Shaping a minibinder against an HxlR family regulator

A phenylalanine with a glycine beside it marks this site on the target, a bacterial transcriptional regulator of the HxlR family. The binder is a helical minibinder of 66 residues. All structures and outcomes here are computed predictions, not measurements.

Target sequence: MQKETNAPGGEGGHGRMGGPATPCGREQASMRTSEERPGGACTLKTLGGREYYCTIELCLQVIGGKWKPIILWRLHMEGVRRFGELKRAMPNITQKMLTQQLRELEADGMVSRHVHPEVPPRVEYALTPLGESVIPILERMCGWGREFERRFAPDEDAVGF

Starting binder: GLSHEEIIKILEGAIAKVEEKIEEVKAKKKKASGKEKEKYDRELDDLFDEDHYLLKALEDEKIAAQ

Predicted structure:
């Protein structure tokens, strides 16, 4: 299984507005120590080796992809889970891919890993507080997905949104 | 002690054996019914945990060997 590499990051800016200190509302744009670029042309940012232009890109690098939102959602709904229980609940992911996804989530502080040193070892995962903080976003994604499904379901045209 | 290369070989061998066992149990589960399927599900959970532990150990060892 290959590790998925996220897109480059972005940049944060600083803005300063000229006050009414002069009659013309003069701004000191030429004396600014930082640059603020609303909307279009952003400066590249970095965080821990990740590059991005806006925080949505950073968000996708942490929780994006086919599997990570699903893993986080299942841990939220089901609580602490063994690796094997997760694998069985997600039959379409390979063991190698699930291992890599959890490694990345752990490295980003989204899940905690606990190894019970039995023979064979039992490995458990749970959401961290940071992992839990993403759940409201996933709930909104789920809501949007339900509306999309309802809009295009051939058997369900009686209850519109 | 063992070299990184020797440890990698041992881990790869152990992974191959566990994954072979996983396929055997999957085949048994496919033929089973009722409570036997639950037995095999529990066995698969244990084997998946072992495979996972070994896969992570292998990756950590490969990184350490660089």
């Amino acid at each position: 299984m290959q590790k998925e590499t996220n897109a480059p990051g972005g940049e944060g800016g600083h803005g300063r507005m000229g006050g009414p200190a002069t009659p013309c509302g003069r701004e000191q744009a030429s004396m600014r120590t930082s640059e603020e670029r609303p909307g279009g042309a952003c400066t590249l940012k970095t965080l821990g080796g990740r590059e991005y232009y806006c925080t949505i890109e950073l968000c996708l690098q942490v929780i994006g992809g086919k599997w990570k939102p699903i893993i986080l959602w299942r841990l939220h709904m089901e609580g602490v889970r063994r690796f094997g229980e997760l694998k069985r609940a997600m039959p379409n992911i390979t063991q190698k891919m699930l291992t890599q996804q959890l490694r990345e989530l752990e490295a980003d502080g989204m899940v905690s890993r606990h190894v019970h040193p039995e023979v064979p070892p039992r490995v458990e995962y749970a959401l961290t507080p940071l992992g839990e903080s993403v759940i409201p976003i996933l709930e909104r994604m789920c809501g949007w997905g339900r509306e999309f499904e309802r809009r295009f379901a051939p058997d369900e045209d009686a209850v519109g949104f | 002690g063992l070299s990184h290369e020797e440890i990698i070989k041992i881990l790869e061998g152990a992974i191959a054996k566990v994954e072979e066992k996983i396929e055997e149990v999957k085949a048994k589960k496919k033929k089973a019914s009722g409570k036997e399927k639950e037995k095999y599900d529990r066995e698969l959970d244990d084997l998946f945990d072992e495979d996972h532990y070994l896969l992570k150990a292998l990756e950590d060892e490969k990184i350490a060997a660089q």

That phenylalanine is target F83, and the binder's second helix lies across it. Every residue numbered 82 or higher below belongs to the target, and the rest to the binder. Each design is made from, and compared with, the best so far, called the baseline.

We begin with I22->F in the first helix, where isoleucine only grazes target Q95. Predicted affinity drops steeply, and the binder can no longer be placed reliably. The larger ring may not fit here.

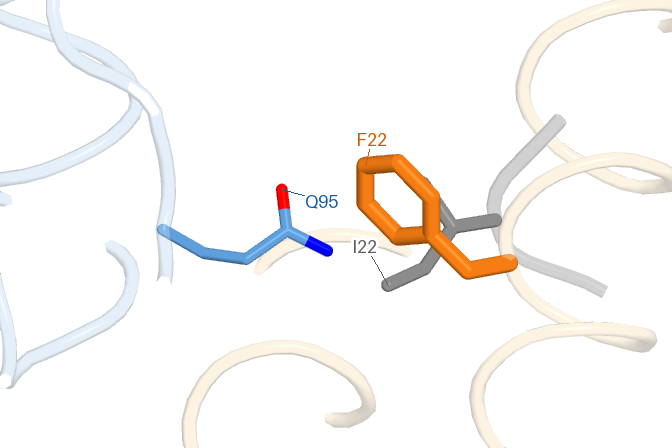
I22->F near target Q95, with the old side chain gray, the new one orange and the target blue. These views use one predicted model apiece and draw its polar contacts as dashes; some don't hold up in repeat predictions, and the text doesn't count them.

G1->S/I7->T/F48->Y alters two residues without lasting target contacts, plus F48, which rests against target F83, G84, K87 and Q95. The verdict is improved predicted binding, and this becomes the baseline. Tyrosine keeps those neighbors and adds R88. That may explain the gain, although the three changes cannot be separated.

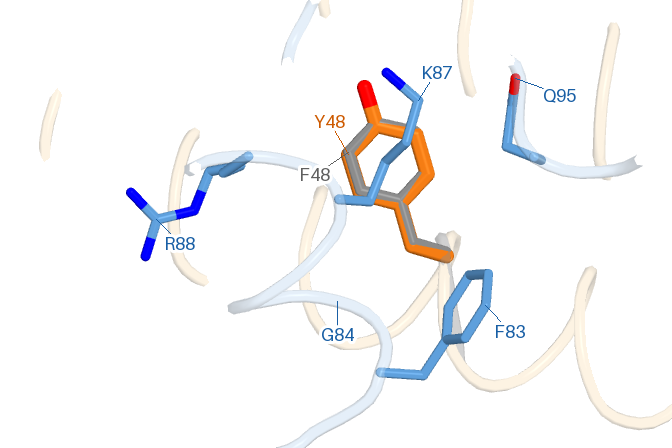
F48->Y among target F83, G84, K87, R88 and Q95.

H4->Y replaces a first-helix histidine that has no stable contact with the target. The binder bearing it is predicted to fall far below the baseline. Tyrosine finds no partner either, while binder D49 loses a hydrogen bond to the V123 backbone. Local contacts do not explain the loss.

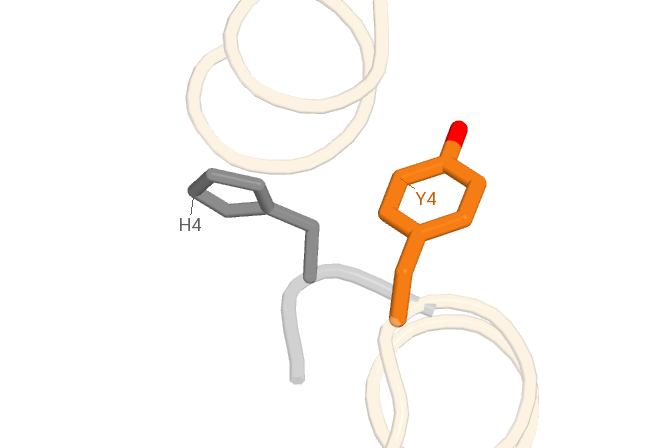
H4->Y, with no target residue near enough to draw.

In D49->Q/Y53->I, the original aspartate forms a salt bridge with target R82 and hydrogen bonds to the backbone of F83, G84 and V123. The tyrosine lies against V115 and P121. Modelled affinity goes sharply down. Of those polar links, glutamine keeps only the V123 bond, and isoleucine touches only P121. Either loss could contribute.

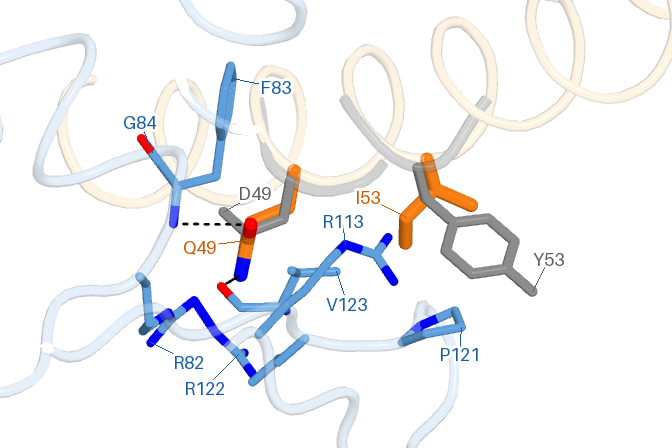
D49->Q/Y53->I with target R82, F83, G84, P121 and V123.

K56->E reverses the charge of a second-helix lysine sitting close to target R103 and R113. The computed verdict is stronger binding, so the change is kept. Glutamate forms a salt bridge with R113, probably turning repulsion into attraction.

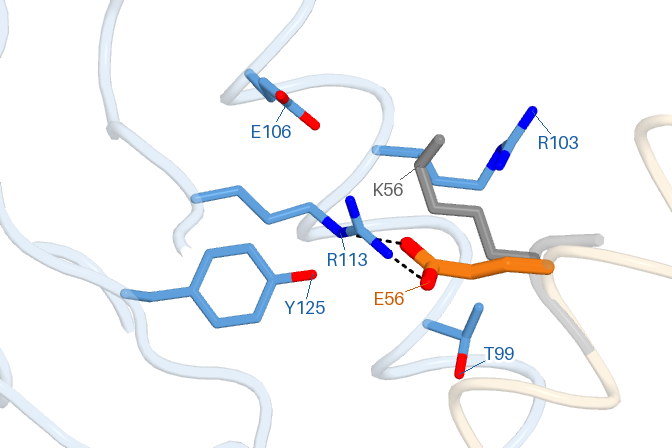
K56->E near target R103, E106 and R113.

D45->K replaces an aspartate that touches target G84, sits near E85 and pairs with R88. This binder greatly underperforms the baseline in the prediction, and no dependable bound arrangement emerges. A positive charge facing R88 is the likely difficulty.

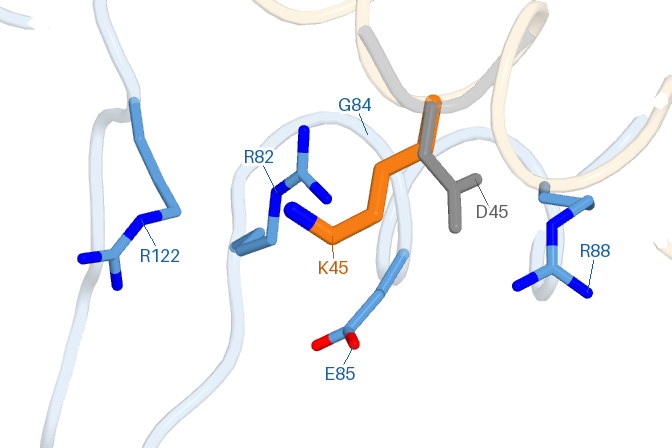
D45->K laid onto the earlier design's pose, near target R82, E85 and R88.

Y48->F/H52->Q changes the tyrosine beside target F83 and a histidine that nestles against F83 and V123 while hydrogen bonding to T99 and Y125. Predicted affinity is far lower. Phenylalanine retains the tyrosine's contacts, but glutamine loses V123 and the T99 bond. This points toward position 52, without isolating it.

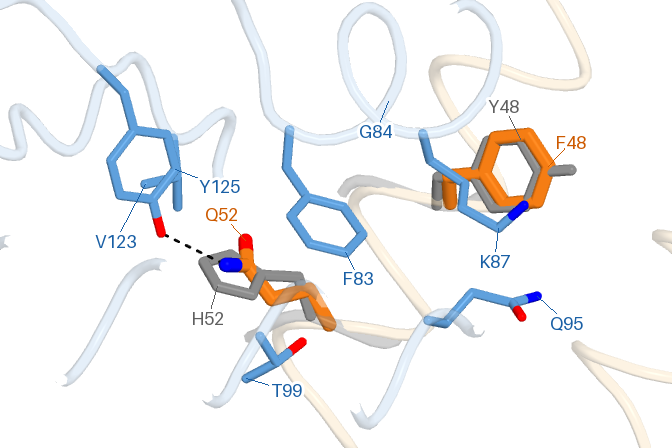
Y48->F/H52->Q with target F83, T99, V123 and Y125.

K26->L/E56->W replaces a first-helix lysine with no settled target partner and the glutamate paired with target R113. The verdict is better predicted binding, and both changes enter the baseline. L26 also lacks a partner. Tryptophan gives up the salt bridge but spreads over L102, R103, E106 and R113, with a backbone hydrogen bond to R103. Its broad ring plausibly suits these long side chains, though L26 may also help.

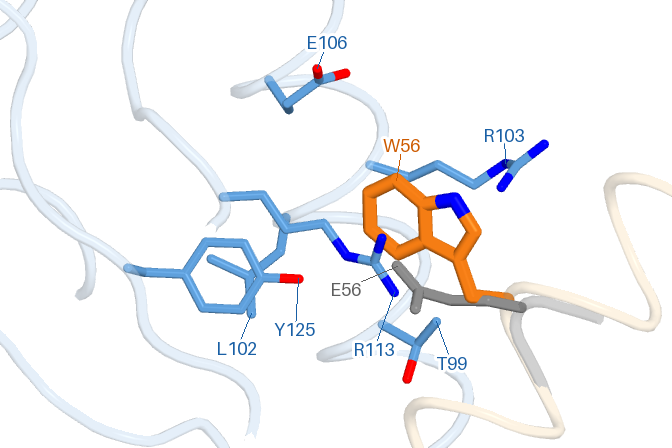
E56->W among target L102, R103, E106 and R113.

D45->N removes the charge from the aspartate that pairs with target R88 near E85. The resulting binder is predicted to perform much like the baseline, which stays in place. Asparagine hydrogen bonds to R88 and makes a backbone hydrogen bond with R82. These bonds, and relief from E85's like charge, may offset the lost salt bridge.

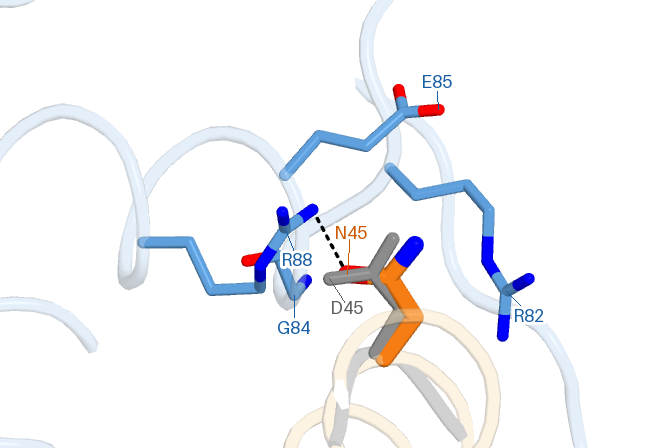
D45->N with target R82, G84, E85 and R88.

E59->A shortens a glutamate that leans on target R103. Expected affinity is about level, and the change is not kept. Alanine still touches R103, suggesting that this carboxylate adds little.

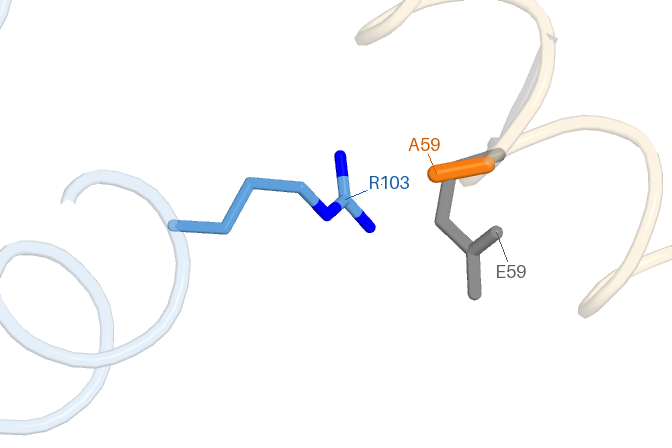
E59->A beside target R103.

D46->M replaces another second-helix aspartate, this one salt-bridged to target R82. The modelled verdict is reduced binding. Methionine touches P120 instead, and binder D49 loses its R122 contact and V123 bond. The nonpolar contact apparently cannot repay these losses.

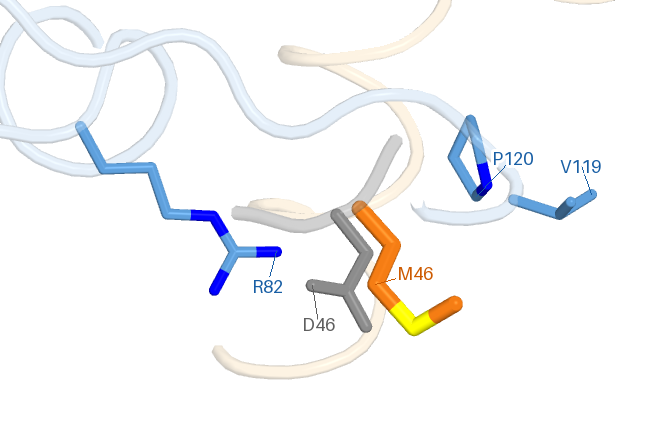
D46->M with target R82, V119 and P120.

D45->Y/Y53->Q/W56->E changes the partner of target R88, the ring on V115 and P121, and the ring across R103 and R113. This binder is computed to trail the baseline by a wide margin. Y45 hydrogen bonds to R88, Q53 bonds to the P121 backbone but leaves V115, and E56 pairs with R113. Lost aromatic packing at 53 and 56 may outweigh these polar links.

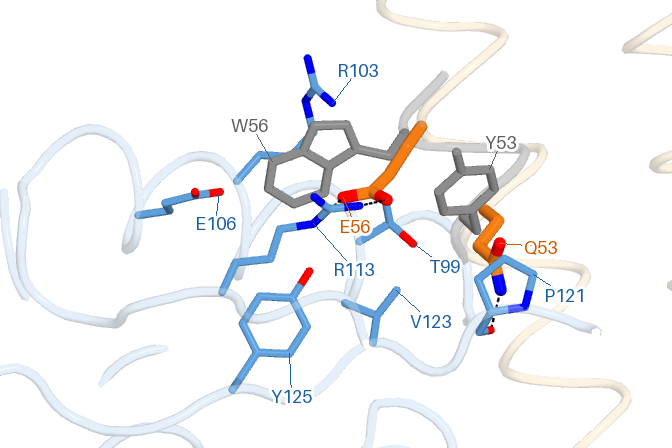
W56->E/Y53->Q with target R103, R113, P121 and V123.

T7->I/Y48->F/W56->K restores three starting residues. T7 has no regular target contact, Y48 reaches R88, and W56 covers R103 and R113. Predicted affinity falls a long way. F48 loses R88, and K56 again brings positive charge to the arginines, a likely part of the penalty.

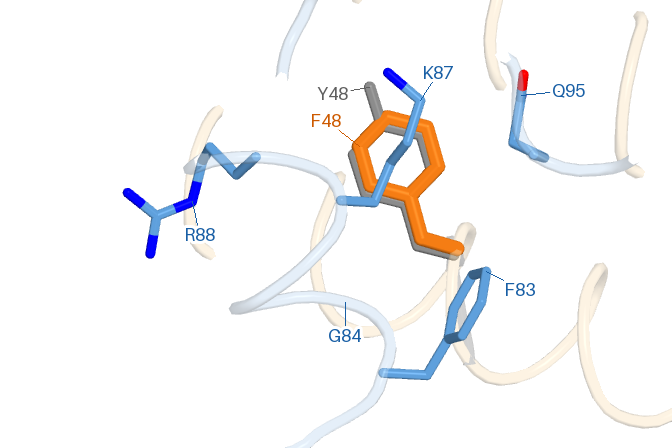
Y48->F with target F83, G84, K87, R88 and Q95.

D45->N/Y53->L/W56->D revisits the residues facing target R88, the V115 and P121 patch, and R103 and R113. The verdict is essentially unchanged predicted binding, so the baseline stands. N45 hydrogen bonds to R88, L53 covers V115, P121 and V123, and D56 forms salt bridges with R103 and R113. Each substitute seems to offer chemistry that its neighbors accept.

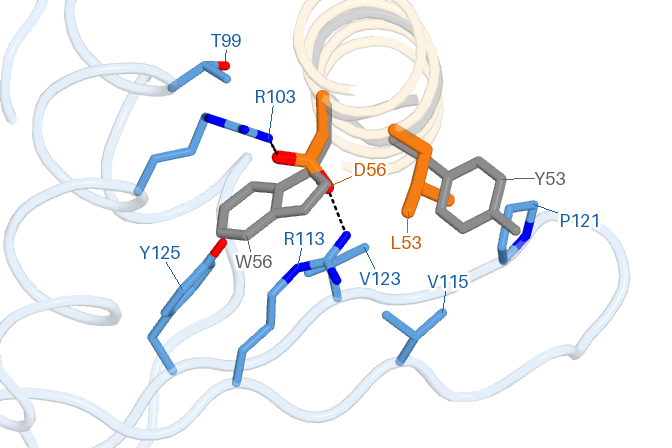
W56->D/Y53->L with target R103, R113, V115 and P121.

D41->N/L55->Y/W56->T alters an aspartate paired with target R88, a leucine against Q95 and T99, and the tryptophan over R103 and R113. The binder bearing them is predicted to do far worse than the baseline. N41 touches R88 without a salt bridge, Y55 trades Q95 for K96, and T56 bonds to R113 but loses L102 and E106. Lost charge pairing and reduced packing may both matter.

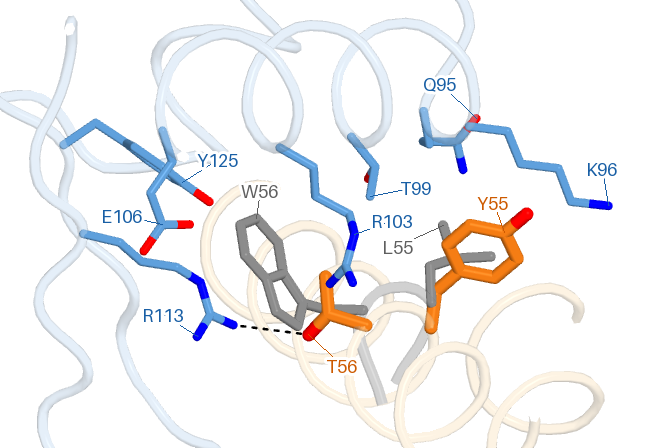
W56->T/L55->Y with target Q95, K96, T99, R103 and R113.

D49->G/H52->Q/Y53->V replaces the aspartate on target R82, the histidine bonded to T99 and Y125, and the tyrosine on V115 and P121. Computed affinity goes down. Glycine loses the salt bridge and backbone bonds, and valine loses V115, while glutamine here keeps the T99 and Y125 bonds. The contacts leave unclear why this costs less than the earlier paired changes at these positions.

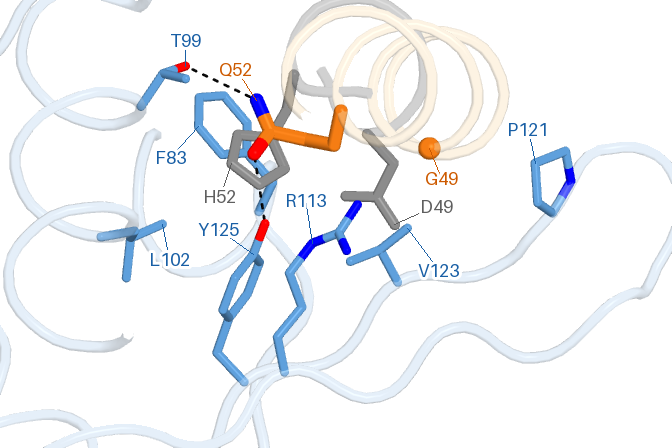
H52->Q/D49->G with target F83, T99, V123 and Y125.

The best design overall carries G1->S/I7->T/K26->L/F48->Y/K56->W. It is predicted to bind far better than the start, with a confidently modelled interface.

Final binder: SLSHEETIKILEGAIAKVEEKIEEVLAKKKKASGKEKEKYDRELDDLYDEDHYLLWALEDEKIAAQ

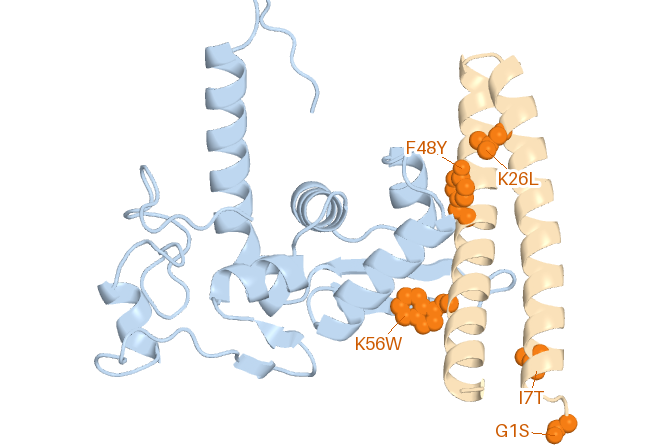
The final complex, with the target pale blue, the binder pale orange and the side chains that differ from the start as orange spheres.

The predictions favor a helix that offers acids to this target's arginines and rings to the surfaces between them. Binder D41 and D45 meet target R88, D46 and D49 meet R82, and D60 meets R103. D49 also holds the target backbone. Asparagine is tolerated at 45, as is alanine at 59.

Around target F83, the favored binder residues are tyrosine at 48 and histidine at 52, which combines packing with hydrogen bonds. Position 53 appears to need a hydrophobic side chain that reaches V115, such as tyrosine or leucine. Position 56 does well with tryptophan or an acid. Much of this evidence comes from combined changes.

The predictions argue against lysine at 45 or 56, against giving up the acids facing R82, and against trading the ring at 52 or 53 for glutamine. They also disfavor tyrosine at 4 and phenylalanine at 22, so positions with little or no target contact deserve care too.